Minibinder design against a Smr/MutS family protein

The target was a Smr/MutS family protein from uncultured Butyricicoccus sp., possibly a single domain of it.

Target sequence: MKDYRIVNLELNHPAVRDMPARIEKELRQARGHQIRVLKFIHGYGSTGRGGKLRPAVRQVLDRACAAGQIICYVPGERFSIFDTDTQRALQACAELRRDPDLERHNNGVTFVLLSLR

Starting binder sequence: MSEEELKKEIKRKTDELKKIFRKHGIEAEFEGDLWLRLLALNALKRRVGESEDAQRAMKLAKEVRDLELELERVQKQ

Folding the sequences together gives this model.
């Protein structure tokens, strides 16, 4: 059973206004499937859809964290063995240790830590 | 920095870092798995705490990683 899941939010012409419902659905499904780390691909930059998706996604995750629904999240630009939250996620999820974005400062992704065990 | 200069600096700093690890009985491979690199740094910290050696090792490890990423960028051009 895999405990690492990747969700590409850029597929199928996403609407920014739909992100709260979309993220809540993904969090609920991930919890139901014992996912420890959930990676969202949302993109970034002023010329792409990611420029608007990223802040919307992270705002929802801020609220989810404050509500105790997730342990924390790690912006892709901080996804590094030198980051404390990243270290927690890598400890909890072995497959994450091989993710190609580690140390790459990828502004287009965000990692959600759902469970330590 | 050129590709050759980056490789030289990475080797120099990696050798220096390995020397610190060997001084404290830790064997580490820095050309490999980043997870193993983190485990080695944590093992060092457990053995010597927030000593000068631990602080220097952390600084060197960060510098090596930054250089490795720059080398990859140069090699992709």
């Amino acid at each position: 059973m895999k405990d690492y899941r990747i969700v590409n939010l850029e597929l199928n012409h996403p609407a920014v206004r739909d992100m709260p419902a979309r993220i809540e659905k993904e969090l609920r499904q991930a919890r139901g499937h014992q996912i420890r780390v959930l990676k969202f691909i949302h993109g970034y930059g002023s010329t792409g859809r990611g420029g608007k998706l990223r802040p919307a996604v992270r705002q929802v995750l801020d609220r989810a964290c404050a509500a105790g629904q997730i342990i924390c999240y790690v912006p892709g630009e901080r996804f590094s063995i030198f980051d404390t939250d990243t270290q927690r996620a890598l400890q909890a999820c072995a497959e994450l240790r091989r993710d190609p974005d580690l140390e790459r400062h990828n502004n287009g992704v965000t990692f959600v830590l759902l469970s330590l065990r | 920095m050129s590709e050759e200069e980056l490789k030289k600096e990475i080797k120099r700093k990696t050798d220096e870092l390995k020397k610190i690890f060997r001084k404290h009985g830790i064997e580490a491979e820095f050309e490999g798995d980043l997870w193993l690199r983190l485990l080695a740094l944590n093992a060092l910290k457990r053995r010597v705490g927030e000593s000068e050696d631990a602080q220097r090792a952390m600084k060197l490890a960060k510098e090596v990683r930054d250089l490795e990423l720059e080398l990859e960028r140069v090699q992709k051009q």

Every structure and effect described here was predicted, and no binding measurements were involved.

For the M58A/A61L variant in round 1, the predicted strength of binding shrank sharply, and the starting design was kept. Both positions, on the binder's third helix, had rested against target F82, and the variant could not be placed reliably. Shortening the methionine may have uncovered the aromatic ring, while leucine may have crowded it.

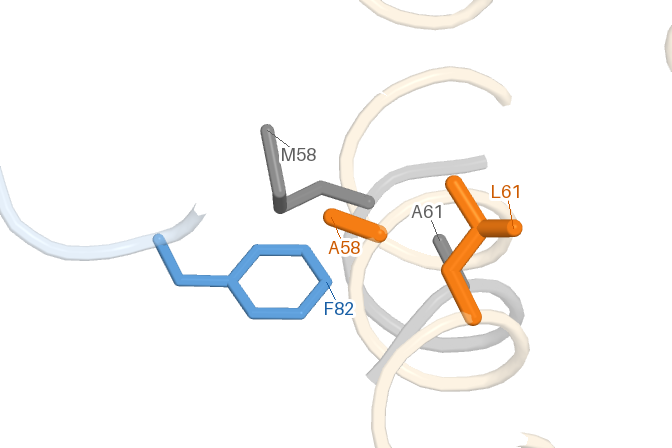
A61L and M58A beside target F82, with old side chains gray, new ones orange and target residues blue, as in all close-ups. Each close-up shows one of several predicted models, with close polar atoms joined by dashes; only those that persist from model to model count as bonds in the text.

For L34P/W35Y in round 2, predicted affinity rose relative to the starting design, making this the best design so far. On the binder's second helix, proline kept leucine's contacts with target L102 and E103 but left I81, while tyrosine kept tryptophan's contacts with target L90 and R97 but left Q91. Binder R65 gained a hydrogen bond to target S80 and a salt bridge with E103, and no longer sat close to the like charge of R104. The smaller pair may have let the binder settle into a better position.

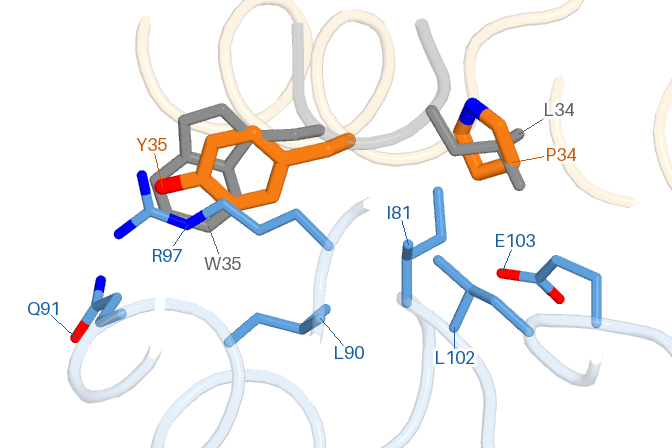
W35Y and L34P with target I81, L90, Q91, R97, L102 and E103.

Round 3 tried L38I/K62R. Predicted affinity worsened greatly, and both changes were dropped. Binder L38 had lain against target I81 and Q87, and binder K62 against F82. Although both substitutions were conservative, no dependable complex emerged, perhaps because isoleucine branches nearer the backbone or because arginine has a bulkier tip.

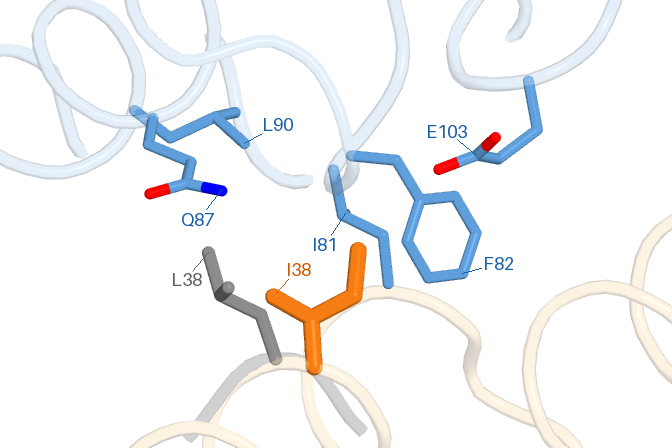
L38I laid onto the earlier design's pose, near target I81, F82, Q87, L90 and E103.

Round 4 brought Y35F/L41A. The predicted outcome was a large loss of affinity, and the variant was set aside. Binder Y35 had contacted target L90 and R97, whereas binder L41 only grazed F82. Removing the hydroxyl or the leucine's hydrophobic bulk might have mattered, but with the binding position uncertain, the contacts did not explain the loss.

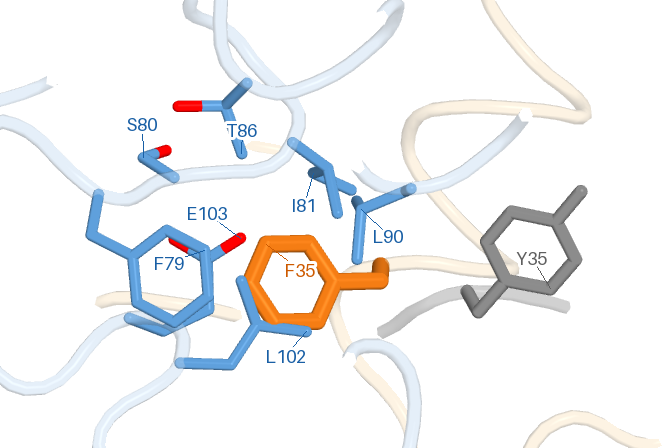
Y35F laid onto the earlier design's pose, near target I81, L90, L102 and E103.

For K62T/R65M in round 5, computed binding strength shrank markedly, so the round 2 design stood. Both original side chains had leaned on target F82, and the variant had no clear placement. Methionine could replace neither the hydrogen bond from binder R65 to target S80 nor its salt bridge with E103, and threonine was probably short for reaching the ring.

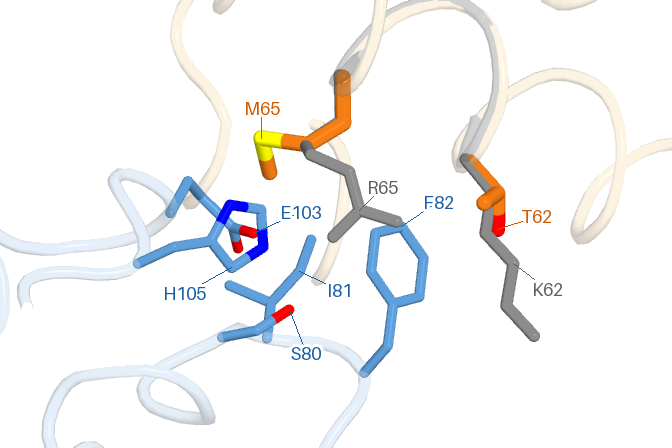
R65M and K62T laid onto the earlier design's pose, near target S80, F82 and E103.

For Y35L/R65L in round 6, predicted affinity fell far below that of the best design so far, and the pair was discarded. The binder gave up an aromatic ring against target L90 and R97, along with the arginine that engaged S80 and E103. Leucine offers only hydrophobic contact, which may explain why no convincing complex formed.

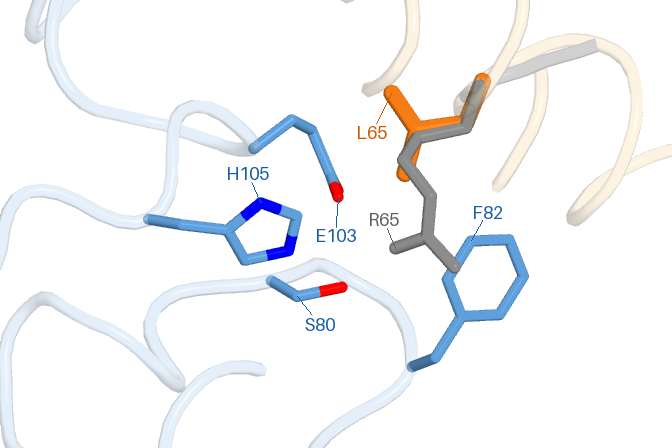
R65L laid onto the earlier design's pose, near target S80, F82, E103 and H105.

Round 7 tested Y35F/A61G. Modelled affinity worsened steeply, and neither change was kept. The binder lost the hydroxyl near target L90 and R97 and the methyl group against F82, and its placement became unreliable. Glycine may also have loosened the third helix. Y35F had now appeared in two such losses, though never alone.

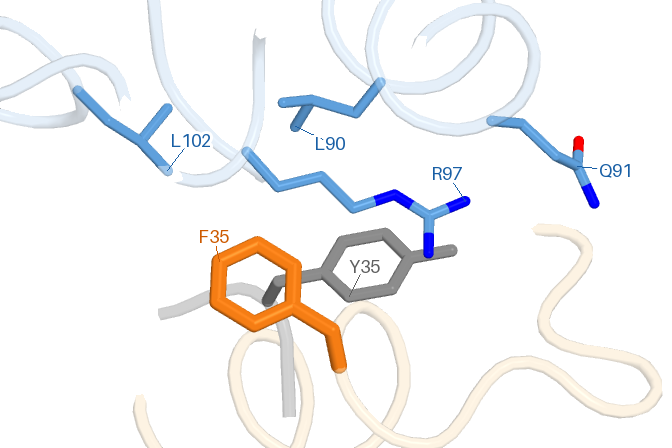
Y35F with target L90, Q91, R97 and L102.

Round 8 introduced M58V/R65W. The prediction was a large loss of affinity, leaving the best design so far unchanged. Both binder positions had touched target F82, and the variant found no settled position. Valine has less reach than methionine, and tryptophan lacks the positive charge that paired with target E103, so either could have contributed.

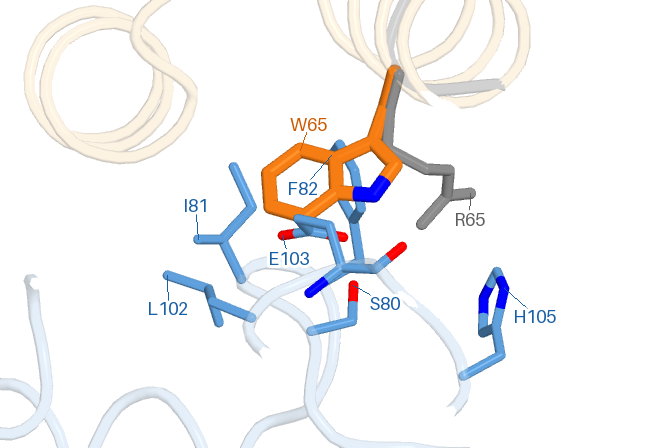
R65W laid onto the earlier design's pose, near target S80, F82 and E103.

For Y35W/K62F in round 9, the expected strength of binding shrank greatly, and the variant was dropped without yielding a trustworthy complex. Tryptophan had contacted target L90, Q91 and R97 in the starting design, so it could fit there, at least beside binder L34. A rigid phenylalanine may have fitted against target F82 less well than the flexible lysine had.

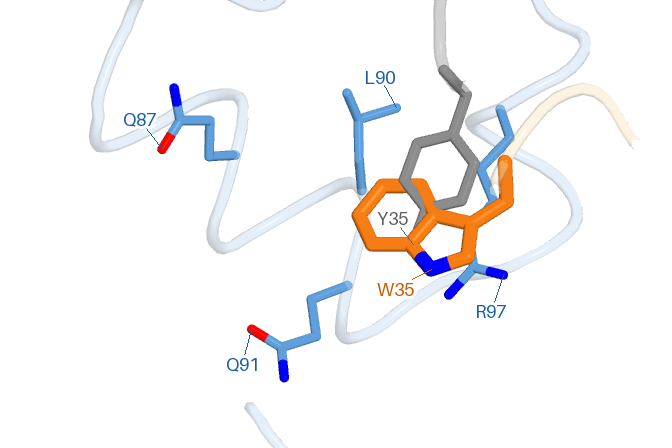
Y35W with target Q87, L90, Q91 and R97.

For L69G/E72Q in round 10, predicted affinity fell well below that of the best design so far, which was retained. Both positions on the binder's third helix had contacted target R104. Glycine made no lasting contact, while glutamine stayed against R104 and exchanged the salt bridge for a hydrogen bond. Lost packing, a more flexible helix or the missing charge could each have been responsible.

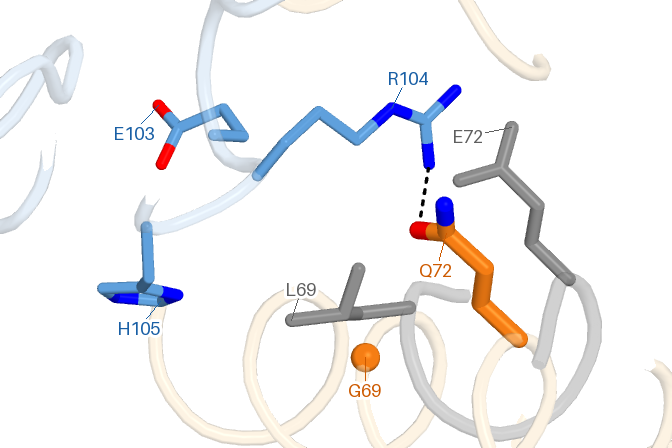
E72Q and L69G with target E103, R104 and H105.

Round 11 tried L38T/R65T. Predicted affinity worsened sharply, and the changes were not carried forward. The complex could not be modelled with confidence. Threonine offered less hydrophobic surface than binder L38 had presented to target I81 and Q87, and had neither the length nor the charge with which binder R65 engaged S80 and E103.

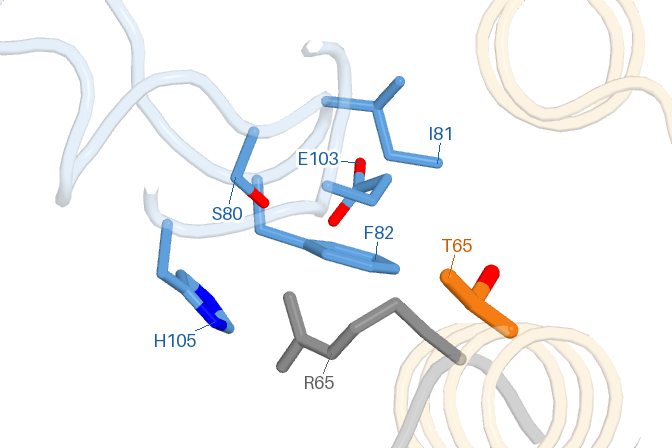
R65T with target S80, I81, F82, E103 and H105.

Round 12 brought P34N/A61W. The computed outcome was a large loss of affinity, and the pair was set aside. Binder P34 had nestled against target L102 and E103, and binder A61 against F82, but the variant lacked a reliable placement. As with leucine in round 1, a larger residue at position 61 may have left too little room for the ring.

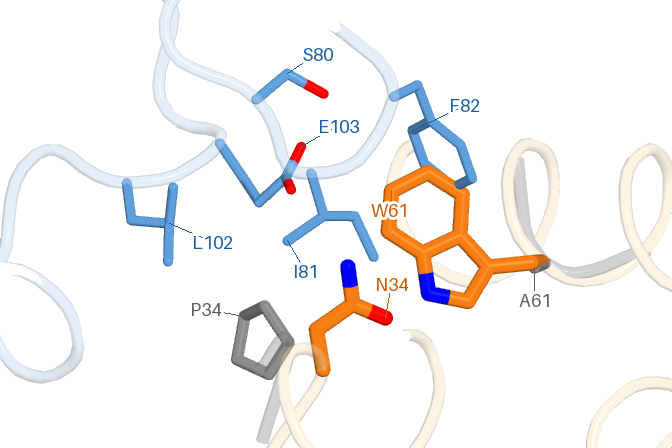
A61W and P34N laid onto the earlier design's pose, near target F82, L102 and E103.

For P34I/L69T in round 13, predicted binding strength shrank substantially, so the round 2 design remained. Isoleucine kept the contacts with target L102 and E103 and added I81, while threonine left R104 and only brushed E103. Binder R65 lost its bonds to target S80 and E103 and again lay near the positive R104. This reversal of round 2 suggested that proline helped position the binder for those bonds, although L69T could also have disturbed them.

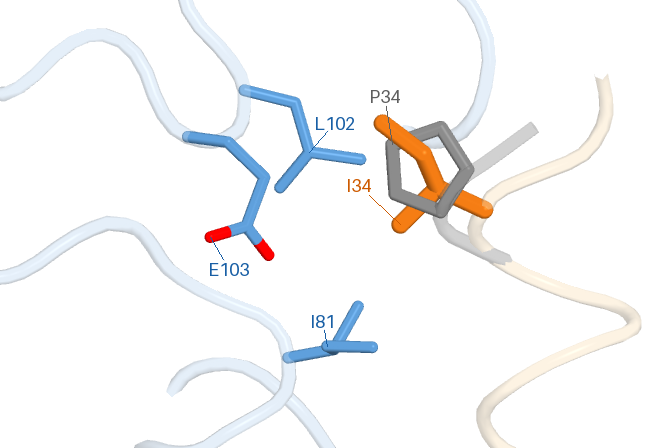
P34I with target I81, L102 and E103.

For P34I/L38E in round 14, predicted affinity fell far short of the best design so far, and both changes were discarded. No dependable complex was obtained. Besides losing the proline beside target L102 and E103, the binder had a charged glutamate where leucine had covered the hydrophobic I81, a burial that would probably be costly.

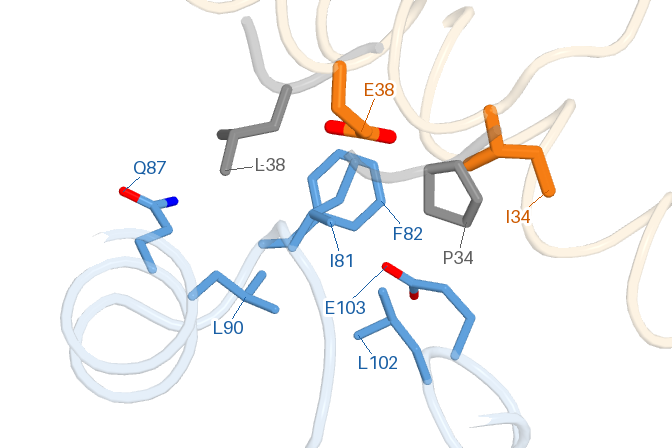
P34I and L38E laid onto the earlier design's pose, near target I81, Q87, L102 and E103.

Round 15 tested A54G/E72N. Predicted affinity improved, and the variant became the best design so far. Binder position 54, on the third helix, had no persistent target contact before or after. Asparagine stayed against target R104 but gave up the salt bridge. The contacts did not explain the gain, but the salt bridge appeared dispensable, pointing to L69G as the likelier problem in round 10.

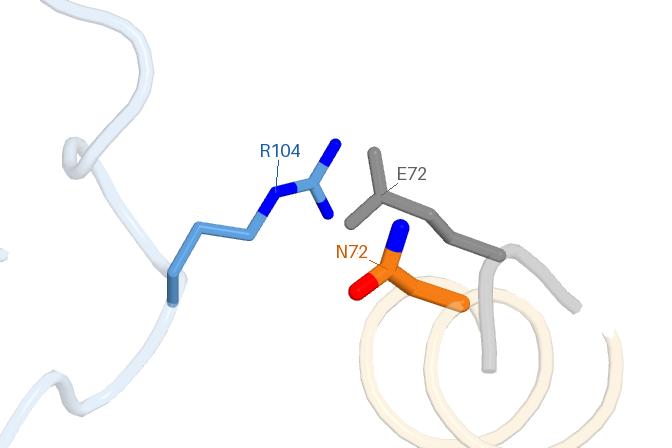
E72N with target R104.

Round 16 introduced R65Y/E68R. The predicted outcome was a large loss of affinity, and the round 15 design was kept. The variant had no clear placement. Tyrosine could not reproduce the salt bridge from binder R65 to target E103. Binder E68 had only skimmed target R104, but arginine there may have brought two positive charges together.

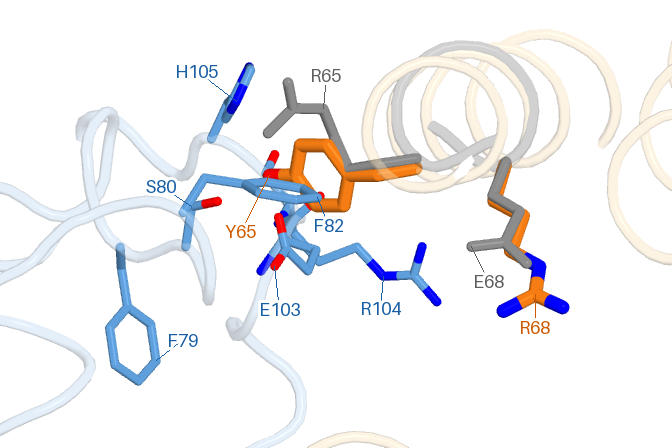
R65Y and E68R laid onto the earlier design's pose, near target S80, F82, E103 and R104.

For L38A/L44F in round 17, modelled binding strength shrank severely, and the variant, whose position was uncertain, was dropped. Alanine removed most of the side chain that had met target I81 and Q87. Binder L44, also on the second helix, had made no regular target contact, so L38A seemed the likelier cause, though phenylalanine could have disturbed the binder's fold.

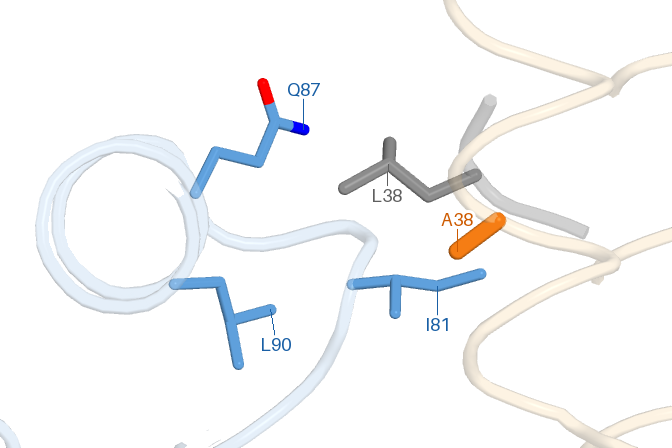
L38A laid onto the earlier design's pose, near target I81, Q87 and L90.

For R37M/N72H in round 18, predicted affinity rose above that of the best design so far, and both changes were carried forward. Methionine, on the binder's second helix, lay against target I81 as arginine had, and histidine kept asparagine's contact with target R104. An uncharged chain may have suited the hydrophobic I81 better, and a ring may have offered R104 a broader face. Neither change was tested alone.

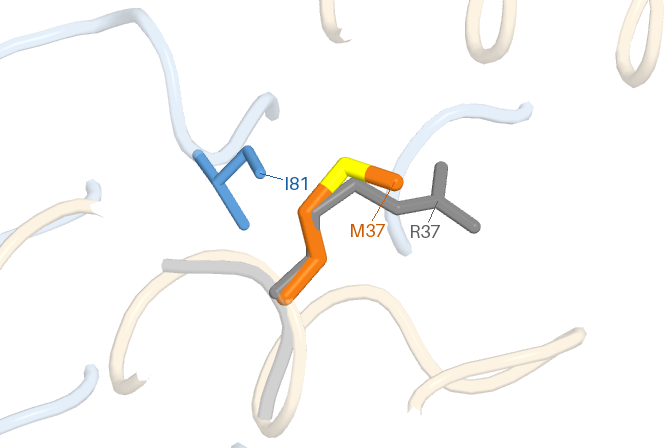
R37M with target I81.

Round 19 tried P34L/L69V. Predicted affinity worsened, and the round 18 design stood. Leucine touched target I81 instead of L102 and E103, and binder M37 lost its contact with I81. Valine met target E103 instead of R104 and H105. Binder H72 gained a hydrogen bond to target R104, which apparently did not make up for the rearranged packing.

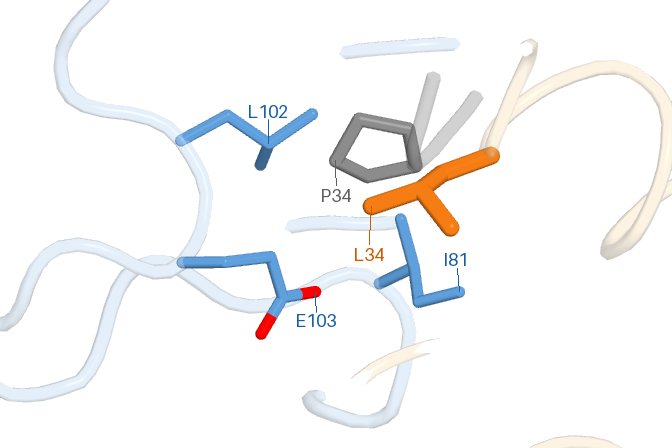
P34L with target I81, L102 and E103.

The best design overall came from round 18 and was predicted to bind far better than the start, with a confidently modelled interface. It carried L34P/W35Y/R37M/A54G/E72H.

Final binder sequence: MSEEELKKEIKRKTDELKKIFRKHGIEAEFEGDPYLMLLALNALKRRVGESEDGQRAMKLAKEVRDLELELHRVQKQ

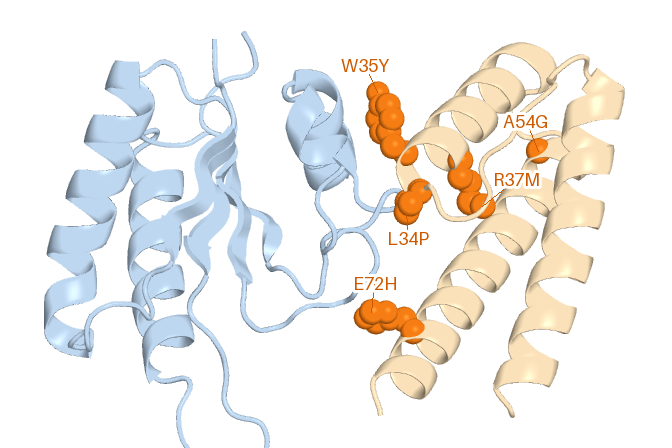
The whole final complex, with the target pale blue, the binder pale orange and side chains that differ from the start as orange spheres.

The predictions favored a binder that covered the target's I81 and F82 loop with two helices and reached across to L102 through H105. On the binder's second helix, they favored compact P34 against target L102 and E103, aromatic Y35 against L90 and R97, and hydrophobic M37 and L38 against I81. On the third, they favored the long, flexible M58 and K62 with the small A61 around target F82. Binder R65 supplied the length and charge to engage target S80 and E103. Binder L69 covered target R104 and H105, and position 72 needed no negative charge to sit beside R104.

Changes were always paired, so individual preferences remained inferences. With that limit, the predictions argued against replacing binder R65 with an uncharged residue, enlarging A61, shortening M58 or L69, and exchanging P34, Y35, L38 or K62, even for a close chemical relative.